Swapping Residues in a Minibinder Against a ClpS Core Domain Protein

The target is the adaptor protein ClpS core domain-containing protein from Flavobacteriales bacterium.

Target sequence: MEYTPEFSSHKNKTNIKTKSLILLNDNFNDFDYVIDCLVLVCNLTPLQSEQLAYITHYKGKSIIKSGSFLDMINLKKDLTIYGLKLEIQ
Starting binder sequence: ELTLLRRIIAGMSPEDAEKFGKLLKKIVKLLVEAKEEVENNEFDSVEDKLKEAEKLIKELVKDLDDEDKEEIESRQNSLIEFIEKKKEEKQ

Predicted structure:
């Protein structure tokens, strides 16, 4: 079975209540590390990841993914291995 | 509230925590580079980067308890397998 975070959300649009995975600002991790984690785990582009890290730094938080509660929990688990702070809303 | 990684680092000396963090950064960078090379159809160094990442993951977790070791290895190895699968799909 392929282990994938949801790299495309097109097929999940129709009848699923969506939850948001929110990255929270912290001063523990440097900027490039956060960007790399988002690229690696969330399959975001480097440009998207840089923009989200920037927003998180200056606004305190940003929505990095949306989808089912189960998918967001799995992404949160994966990202917390790398030391990022997250919440699901 | 502390993530799993931060709880692990909090139990280390400052010197050990710095080494752990540097090693983790290196692993993540290798995996990102391999992933981006696959996405750009550049395959020459991908296998070497993934093998180096696997070696460094073993070094990263060698002194952790078995539960934490399994959790970290399982998650990181799944990412390696995903990158390998994407490489095969493009070849």
């Amino acid at each position: 079975m392929e282990y994938t975070p949801e790299f495309s959300s097109h097929k999940n649009k129709t009848n699923i209540k969506t939850k948001s995975l929110i990255l929270l600002n912290d001063n523990f991790n440097d900027f490039d590390y956060v960007i790399d984690c988002l690229v690696l785990v969330c399959n975001l582009t480097p440009l998207q990841s840089e923009q989200l890290a920037y927003i998180t730094h200056y606004k305190g938080k940003s929505i990095i993914k949306s989808g089912s509660f189960l998918d967001m929990i799995n992404l949160k688990k994966d990202l917390t291995i790398y030391g990022l702070k997250l919440e699901i809303q | 509230e502390l993530t799993l990684l931060r709880r692990i680092i909090a139990g280390m000396s400052p010197e050990d925590a710095e080494k752990f963090g540097k090693l983790l950064k290196k692993i993540v960078k290798l995996l990102v580079e391999a992933k981006e090379e696959v996405e750009n159809n550049e395959f020459d160094s991908v296998e070497d980067k993934l093998k180096e990442a696997e070696k460094l993951i073993k070094e990263l977790v060698k002194d952790l308890d078995d539960e934490d070791k399994e959790e970290i290895e399982s998650r990181q190895n799944s990412l390696i397998e995903f990158i390998e699968k994407k490489k095969e799909e493009k070849q």

All structures and binding outcomes described here were computed by a predictive model, and none was measured in the laboratory.

1. The first candidate took the starting design as the current lead and made two swaps, K29->R in helix 2 and I72->V in helix 4. K29 had no steady contact with the target, while I72 packed against target I81. Once K29->R and I72->V were made, the predicted interaction with the target was strengthened, and both swaps were carried forward. R29 now formed a salt bridge with target D36, and V72 still packed on I81, though the binder's R6 lost its packing on target K85. The new charge pairing probably helped, but the two swaps were not tested apart.

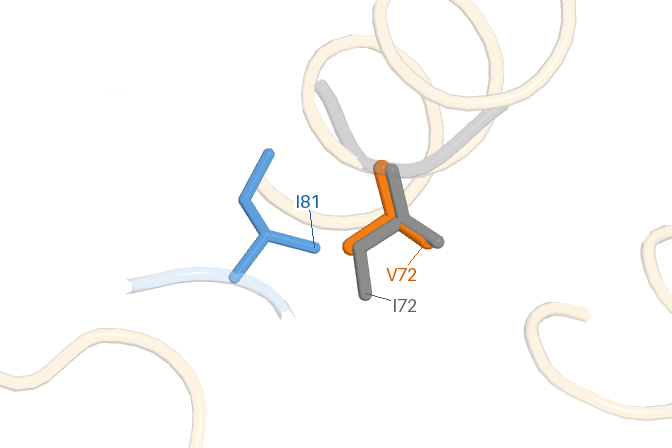
Close-up of I72->V beside target I81, with the old side chain in gray, the new one in orange and the target's residues in blue. In every panel, a dashed line is a polar contact in that particular model; the text goes by what most predictions agree on, which may be fewer bonds.

2. The next candidate combined L2->M in the N-terminal loop with K25->R and R29->K in helix 2. L2 touched nothing on the target. K25 made a salt bridge with target D30 and packed on target Y33, and R29 held its salt bridge with target D36. Incorporating the three swaps was predicted to reduce affinity, so the current lead stayed in place. R25 kept both of K25's contacts and M2 still touched nothing, but K29 only grazed D36. The weakened pairing at position 29 is the likeliest cause.

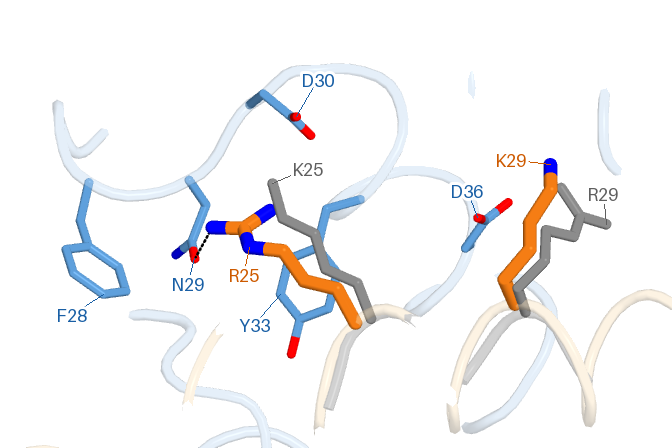
Close-up of K25->R and R29->K near target residues F28, N29, D30, Y33 and D36.

3. Three helix 2 swaps came together here: L24->I, L31->Y and K35->R. L24 packed on target Y33 and Y82, L31 packed on target L40, and K35 both packed on target N43 and hydrogen-bonded to it. Once these swaps were introduced, the binder became a much weaker binder by prediction, and none was kept. The model found no binding arrangement it could trust, so there are no new contacts to read. Tyrosine and arginine are both larger than the residues they replaced, which may have crowded the helix, but the trio cannot be untangled.

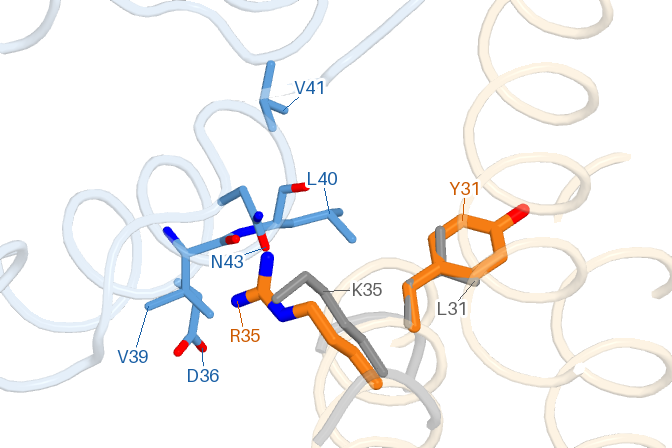
Close-up of K35->R and L31->Y, laid onto the earlier design's pose, near target D36, V39, L40, V41 and N43.

4. This candidate paired I9->M in helix 1 with V28->W in helix 2. I9 packed on target F28, and V28 sat against target Y33, D36 and Y82. Basically, the pair pushed predicted binding sharply downward, and the current lead stood. Again the model gave no reliable pose, so the new contacts are unknown. Tryptophan is far bulkier than valine and may not have fitted where V28 had been, although I9->M could have contributed.

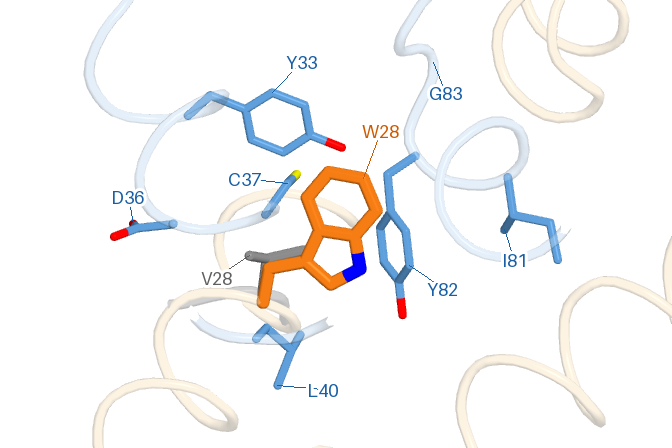
Close-up of V28->W, laid onto the earlier design's pose, near target Y33, D36, C37, L40, I81, Y82 and G83.

5. Two more helix 2 positions changed next, L24->F and E39->D. L24 packed on target Y33 and Y82, while E39 only brushed target N43. The L24->F, E39->D mutant was predicted to bind the target less avidly than the current lead, and it was set aside. F24 still packed on Y82 but no longer on Y33, and D39 had no steady contact. The larger aromatic ring probably did not replace what leucine offered to both tyrosines.

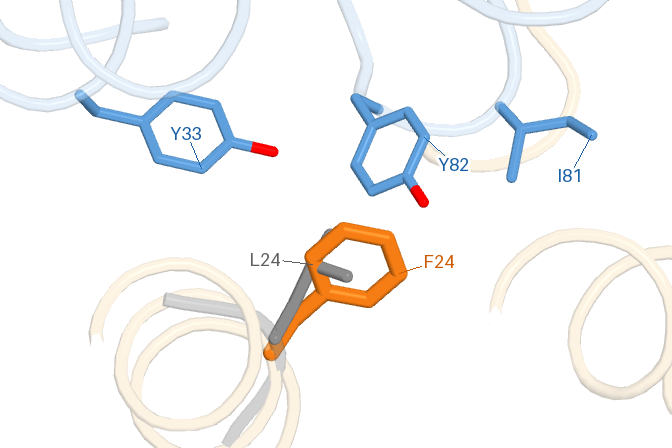
Close-up of L24->F near target Y33, I81 and Y82.

6. Here L2->F in the N-terminal loop joined L31->Y in helix 2. L2 had no steady contact with the target, and L31 packed on target L40. Under L2->F and L31->Y, predicted binding to the target was worse, so neither swap was adopted. F2 still touched nothing, Y31 still packed on L40, and the binder's Q76 even gained a hydrogen bond to target Y82. The contacts do not explain the decline.

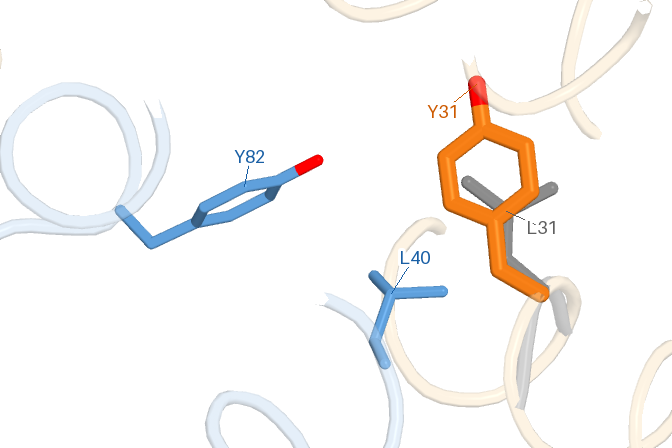
Close-up of L31->Y near target L40 and Y82.

7. The swaps in this candidate were G21->H and E36->L, both in helix 2. G21 had no steady contact, and E36 lay only lightly against target V39 and P46. Once G21->H and E36->L were made, the predicted interaction with the target was greatly strengthened, and both joined the current lead. L36 packed firmly on V39 and P46, H21 made light contact with target F28, N29 and Y33, and the binder's R75 stopped packing on target K77. A greasy leucine plausibly suits the nonpolar V39 and P46 better than a charged glutamate, though H21 may share the credit.

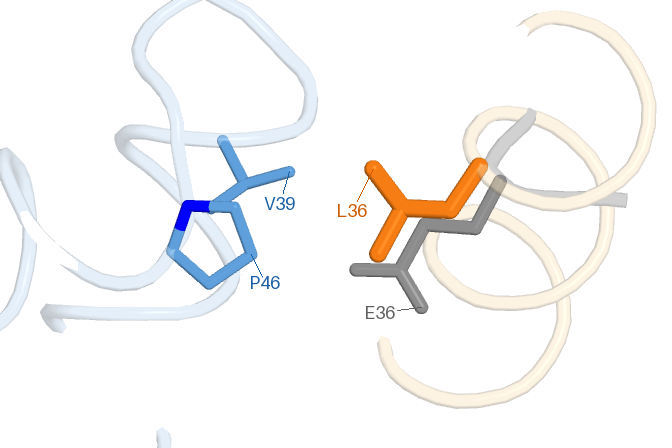
Close-up of E36->L near target V39 and P46.

8. Next came K25->D in helix 2 and L79->S in helix 4. K25 held a salt bridge with target D30 and packed on target Y33, while L79 packed on target L40 and Y82. Incorporating K25->D and L79->S was predicted to reduce affinity severely, and the current lead was unchanged. No trustworthy pose emerged. Aspartate would set a negative charge where lysine had paired with negative D30, and serine is smaller and more polar than leucine; either could have done the damage.

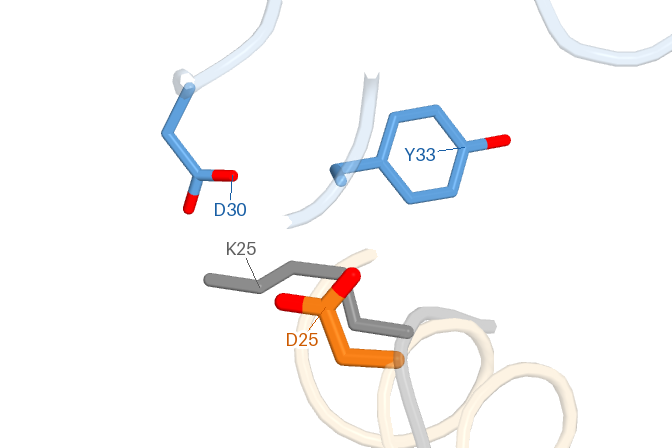
Close-up of K25->D, laid onto the earlier design's pose, near target D30 and Y33.

9. Three swaps were combined in this candidate: L4->Y in helix 1, S13->P in the loop after it, and L24->V in helix 2. L4 packed on target I81, S13 touched nothing, and L24 was by now packing on target Y33 alone. Once they were introduced, the binder became a tighter binder by prediction, and all three were carried forward. Y4 still packed on I81, and its backbone now hydrogen-bonded with the backbone of target T80. V24 kept Y33, and P13 made no contact. Elsewhere, the binder's T3 gained a hydrogen bond to the backbone of target G83 and packing on target K85, E71 began packing on I81, and I9 let go of target F28. The firmer hold by the N-terminal segment may explain the gain, but no single swap can claim it.

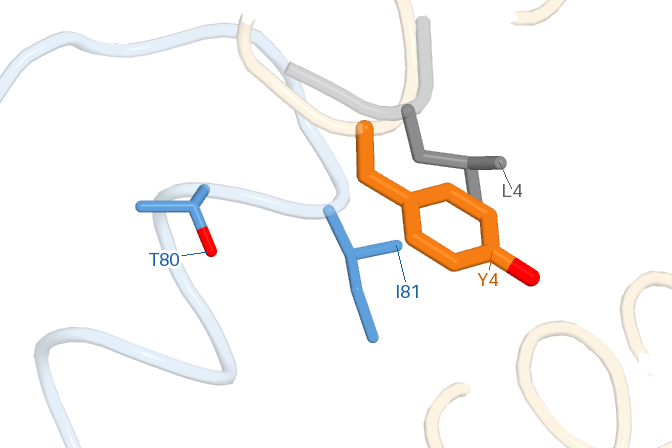
Close-up of L4->Y near target T80 and I81.

10. Helix 4 took both swaps this time, E71->T and Q76->I. E71 packed on target I81, and Q76 only grazed target Y82. Basically, E71->T and Q76->I pushed predicted binding nowhere, and the current lead was retained without them. I76 packed properly on Y82, but T71 merely skimmed I81. V28 gained packing on target L40, while T3 lost its hydrogen bond to the backbone of target G83. The gains and losses may simply have offset one another.

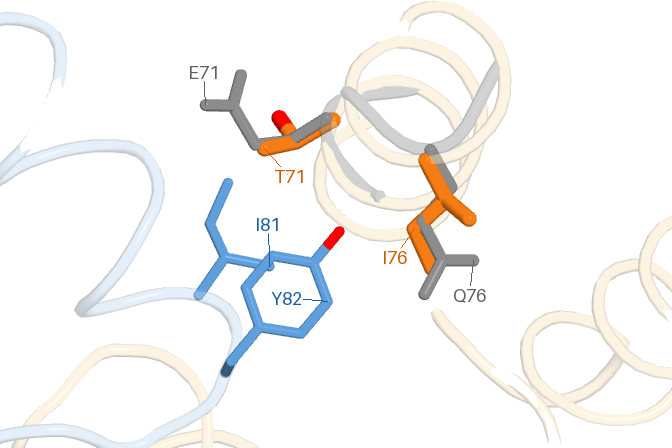
Close-up of E71->T and Q76->I near target I81 and Y82.

11. This candidate joined K35->G in helix 2 with L79->I in helix 4. K35 packed on target L40 and N43 and hydrogen-bonded to N43; L79 packed on target L40 and Y82. The K35->G, L79->I mutant was predicted to bind the target far less avidly than the current lead, and it was dropped. G35 had no steady contact, and the binder's L36 lost its packing on target V39, whereas I79 kept both of L79's contacts. Glycine has no side chain to replace lysine's contacts, which makes position 35 the likelier culprit.

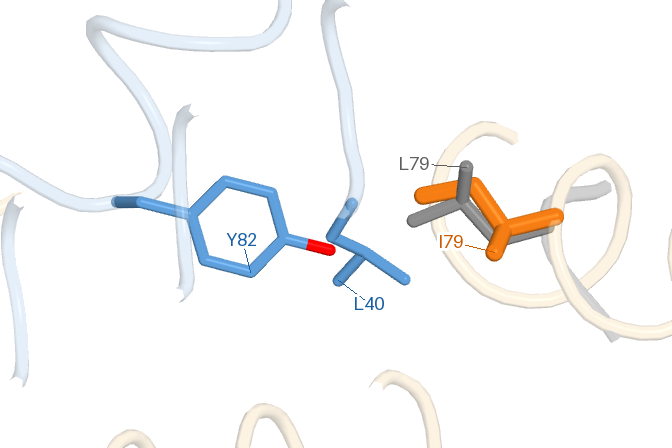
Close-up of L79->I near target L40 and Y82.

12. Three helix 2 residues were replaced at once: H21->A, R29->K and L36->D. H21 packed on target F28, R29 formed its salt bridge with target D36, and L36 packed on target V39 and P46. Under these swaps, predicted binding to the target was much worse, and the current lead held. None of the three new residues made a steady contact, and the binder's K35 also lost its packing on target L40. A charged aspartate is a poor match for nonpolar V39 and P46, but all three losses probably mattered.

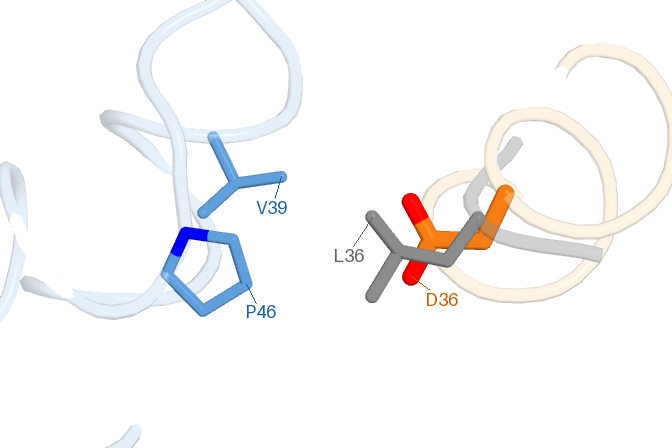
Close-up of L36->D near target V39 and P46.

13. The swaps here were R29->H and K35->V in helix 2 and Q76->L in helix 4. R29 was salt-bridged to target D36, K35 packed on target L40 and N43 with a hydrogen bond to N43, and Q76 only grazed target Y82. Once they were made, the predicted interaction with the target was badly undermined, so none was kept. H29 packed on D36 and hydrogen-bonded to it, and L76 packed on Y82, but V35 barely reached L40 and lost N43. Valine's side chain cannot hydrogen-bond to N43, which may account for much of the drop.

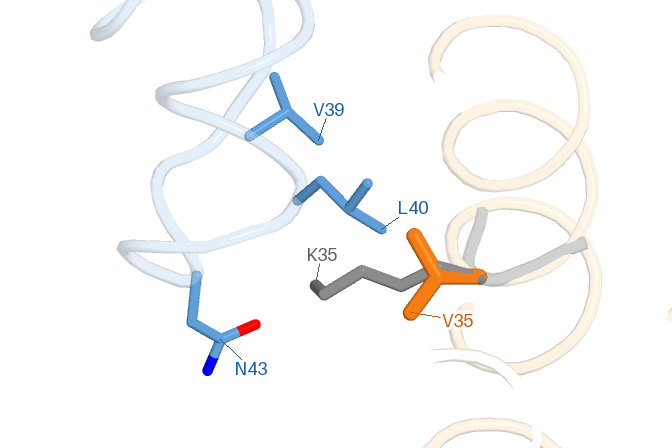
Close-up of K35->V near target V39, L40 and N43.

14. K25->G and K35->Y in helix 2 were tried with R75->K in helix 4. K25 paired with target D30 and packed on target Y33, and K35 packed on target L40 and N43 while hydrogen-bonding to N43. R75 formed a salt bridge with target D78 and packed on target K77 and I81. Incorporating the three swaps was predicted to reduce affinity, and the current lead remained. Y35 kept the hydrogen bond to N43 and packed on target V39, and K75 kept the salt bridge to D78. G25, however, only brushed Y33, so the lost charge pairing with D30 is the plainest candidate for the cause.

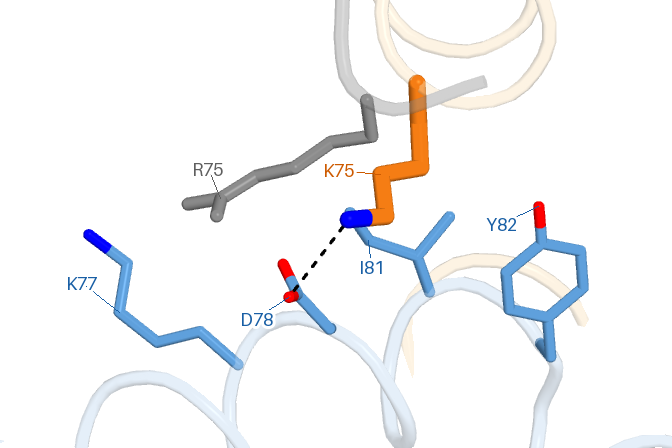
Close-up of R75->K near target K77, D78, I81 and Y82.

15. This candidate reversed two charges, with R6->E in helix 1 and K55->E in helix 3. R6 made a salt bridge with target D26, hydrogen-bonded to the backbone of target G83, and packed on target D26, F28 and K85. K55 touched nothing. Once R6->E and K55->E were introduced, the binder became a tighter binder by prediction, and both were carried forward. E6 formed a salt bridge with K85, and E55 made no contact. The backbones of E1, Y4 and L5 gained hydrogen bonds, E1's to K85 and the other two to target T80, while T3 lost its bond to the backbone of G83. A negative residue plausibly suits positive K85 better than arginine did.

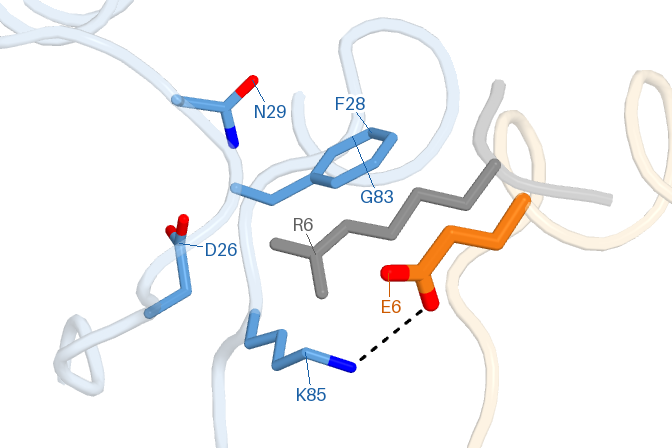
Close-up of R6->E near target D26, F28, N29, G83 and K85.

16. E1->S in the N-terminal loop was combined with V32->A in helix 2. The backbone of E1 hydrogen-bonded to target K85, and V32 packed on target D36 and L40. Basically, E1->S and V32->A pushed predicted binding steeply downward, and the current lead was kept. S1 only skimmed K85, A32 held D36 but lost L40, and the backbones of Y4 and L5 lost hydrogen bonds to target T80. K35 did gain a hydrogen bond to the backbone of L40. The loosened N-terminal segment and the smaller alanine both fit the result.

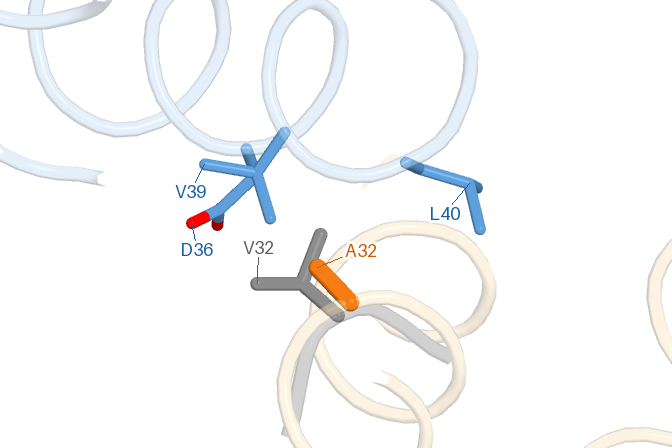
Close-up of V32->A, with the old binder laid onto the new pose, near target D36, V39 and L40.

17. V32->A appeared again, now beside R7->K in helix 1. R7 had no steady contact, and V32 packed on target D36 and L40 as before. The R7->K, V32->A mutant was predicted to bind the target less avidly than the current lead, which therefore stood. K7 still touched nothing, A32 again kept D36 and lost L40, and the backbones of E1 and Y4 lost their hydrogen bonds to target K85 and T80. Since R7 was not a contact residue, the smaller side chain at position 32 is the likelier problem.

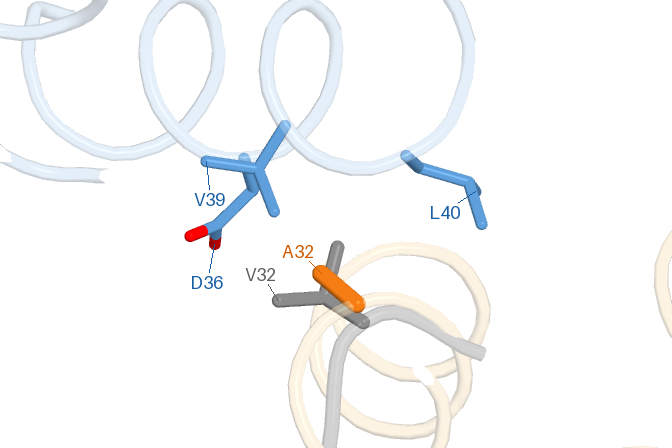
Close-up of V32->A near target D36, V39 and L40.

18. The last candidate made Y4->L in helix 1 and I57->V in helix 3. Y4 packed on target T80 and I81, and its backbone hydrogen-bonded to T80; I57 touched nothing. Under Y4->L and I57->V, predicted binding to the target was worse, and neither swap was kept. L4 still packed on I81 but lost every contact with T80, and the backbone of L5 lost its hydrogen bond there too. V57 made no contact. The result suggests that tyrosine helps this segment settle against T80.

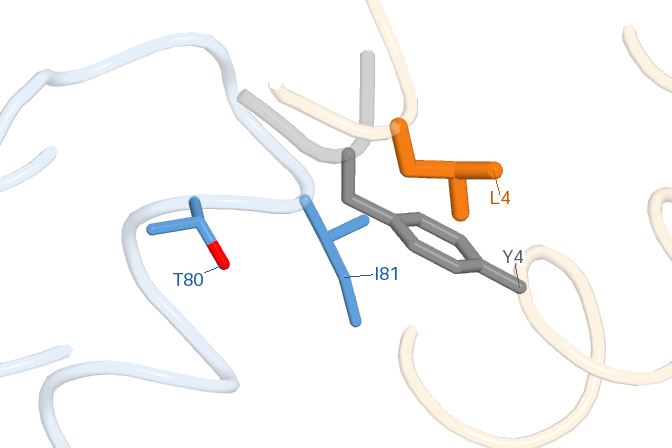
Close-up of Y4->L near target T80 and I81.

The overall best was therefore candidate 15, which carries K29->R, I72->V, G21->H, E36->L, L4->Y, S13->P, L24->V, R6->E and K55->E. It was predicted to bind far better than the starting design.

Final binder sequence: ELTYLERIIAGMPPEDAEKFHKLVKKIVRLLVEAKLEVENNEFDSVEDKLKEAEELIKELVKDLDDEDKEEVESRQNSLIEFIEKKKEEKQ

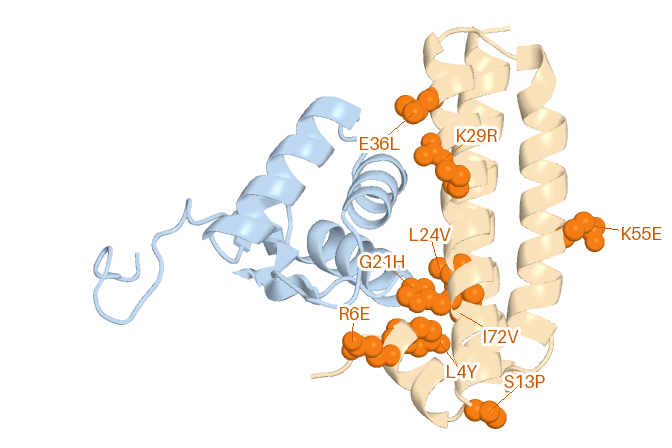
The whole final complex, with the target in pale blue, the binder in pale orange and the side chains that differ from the start as orange spheres.

What this target wants from a binder, as far as the predictions go, is a helix 2 that mixes positive charge with compact greasy residues. They favor a positive residue at position 25 for target D30 and arginine at 29 for D36. Lysine at 29 held D36 poorly, and histidine there came only in a losing combination. At 36 they favor leucine against V39 and P46, with acidic residues best avoided.

Valine is favored at 28 and 32: tryptophan at 28 and alanine at 32 appeared only in weaker candidates. Position 24 did best as valine or leucine, and 31 as leucine. Lysine at 35 looks valuable for L40 and N43, since arginine, glycine, valine and tyrosine all came in losing combinations.

At the N-terminus, the predictions favor tyrosine at 4, glutamate at 6 facing K85, and backbone hydrogen bonds to T80 and K85. In helix 4, they favor leucine at 79 against L40 and Y82, and a positive residue at 75 for D78. Greasy residues at 76 packed on Y82 but brought no clear gain.

Most swaps were tested in company, so these preferences are best treated as leads to test one at a time. The general caution is to avoid acidic residues facing D30 or the V39 and P46 patch, oversized side chains where helix 2 packs closely, and trimming a side chain that already fills its place.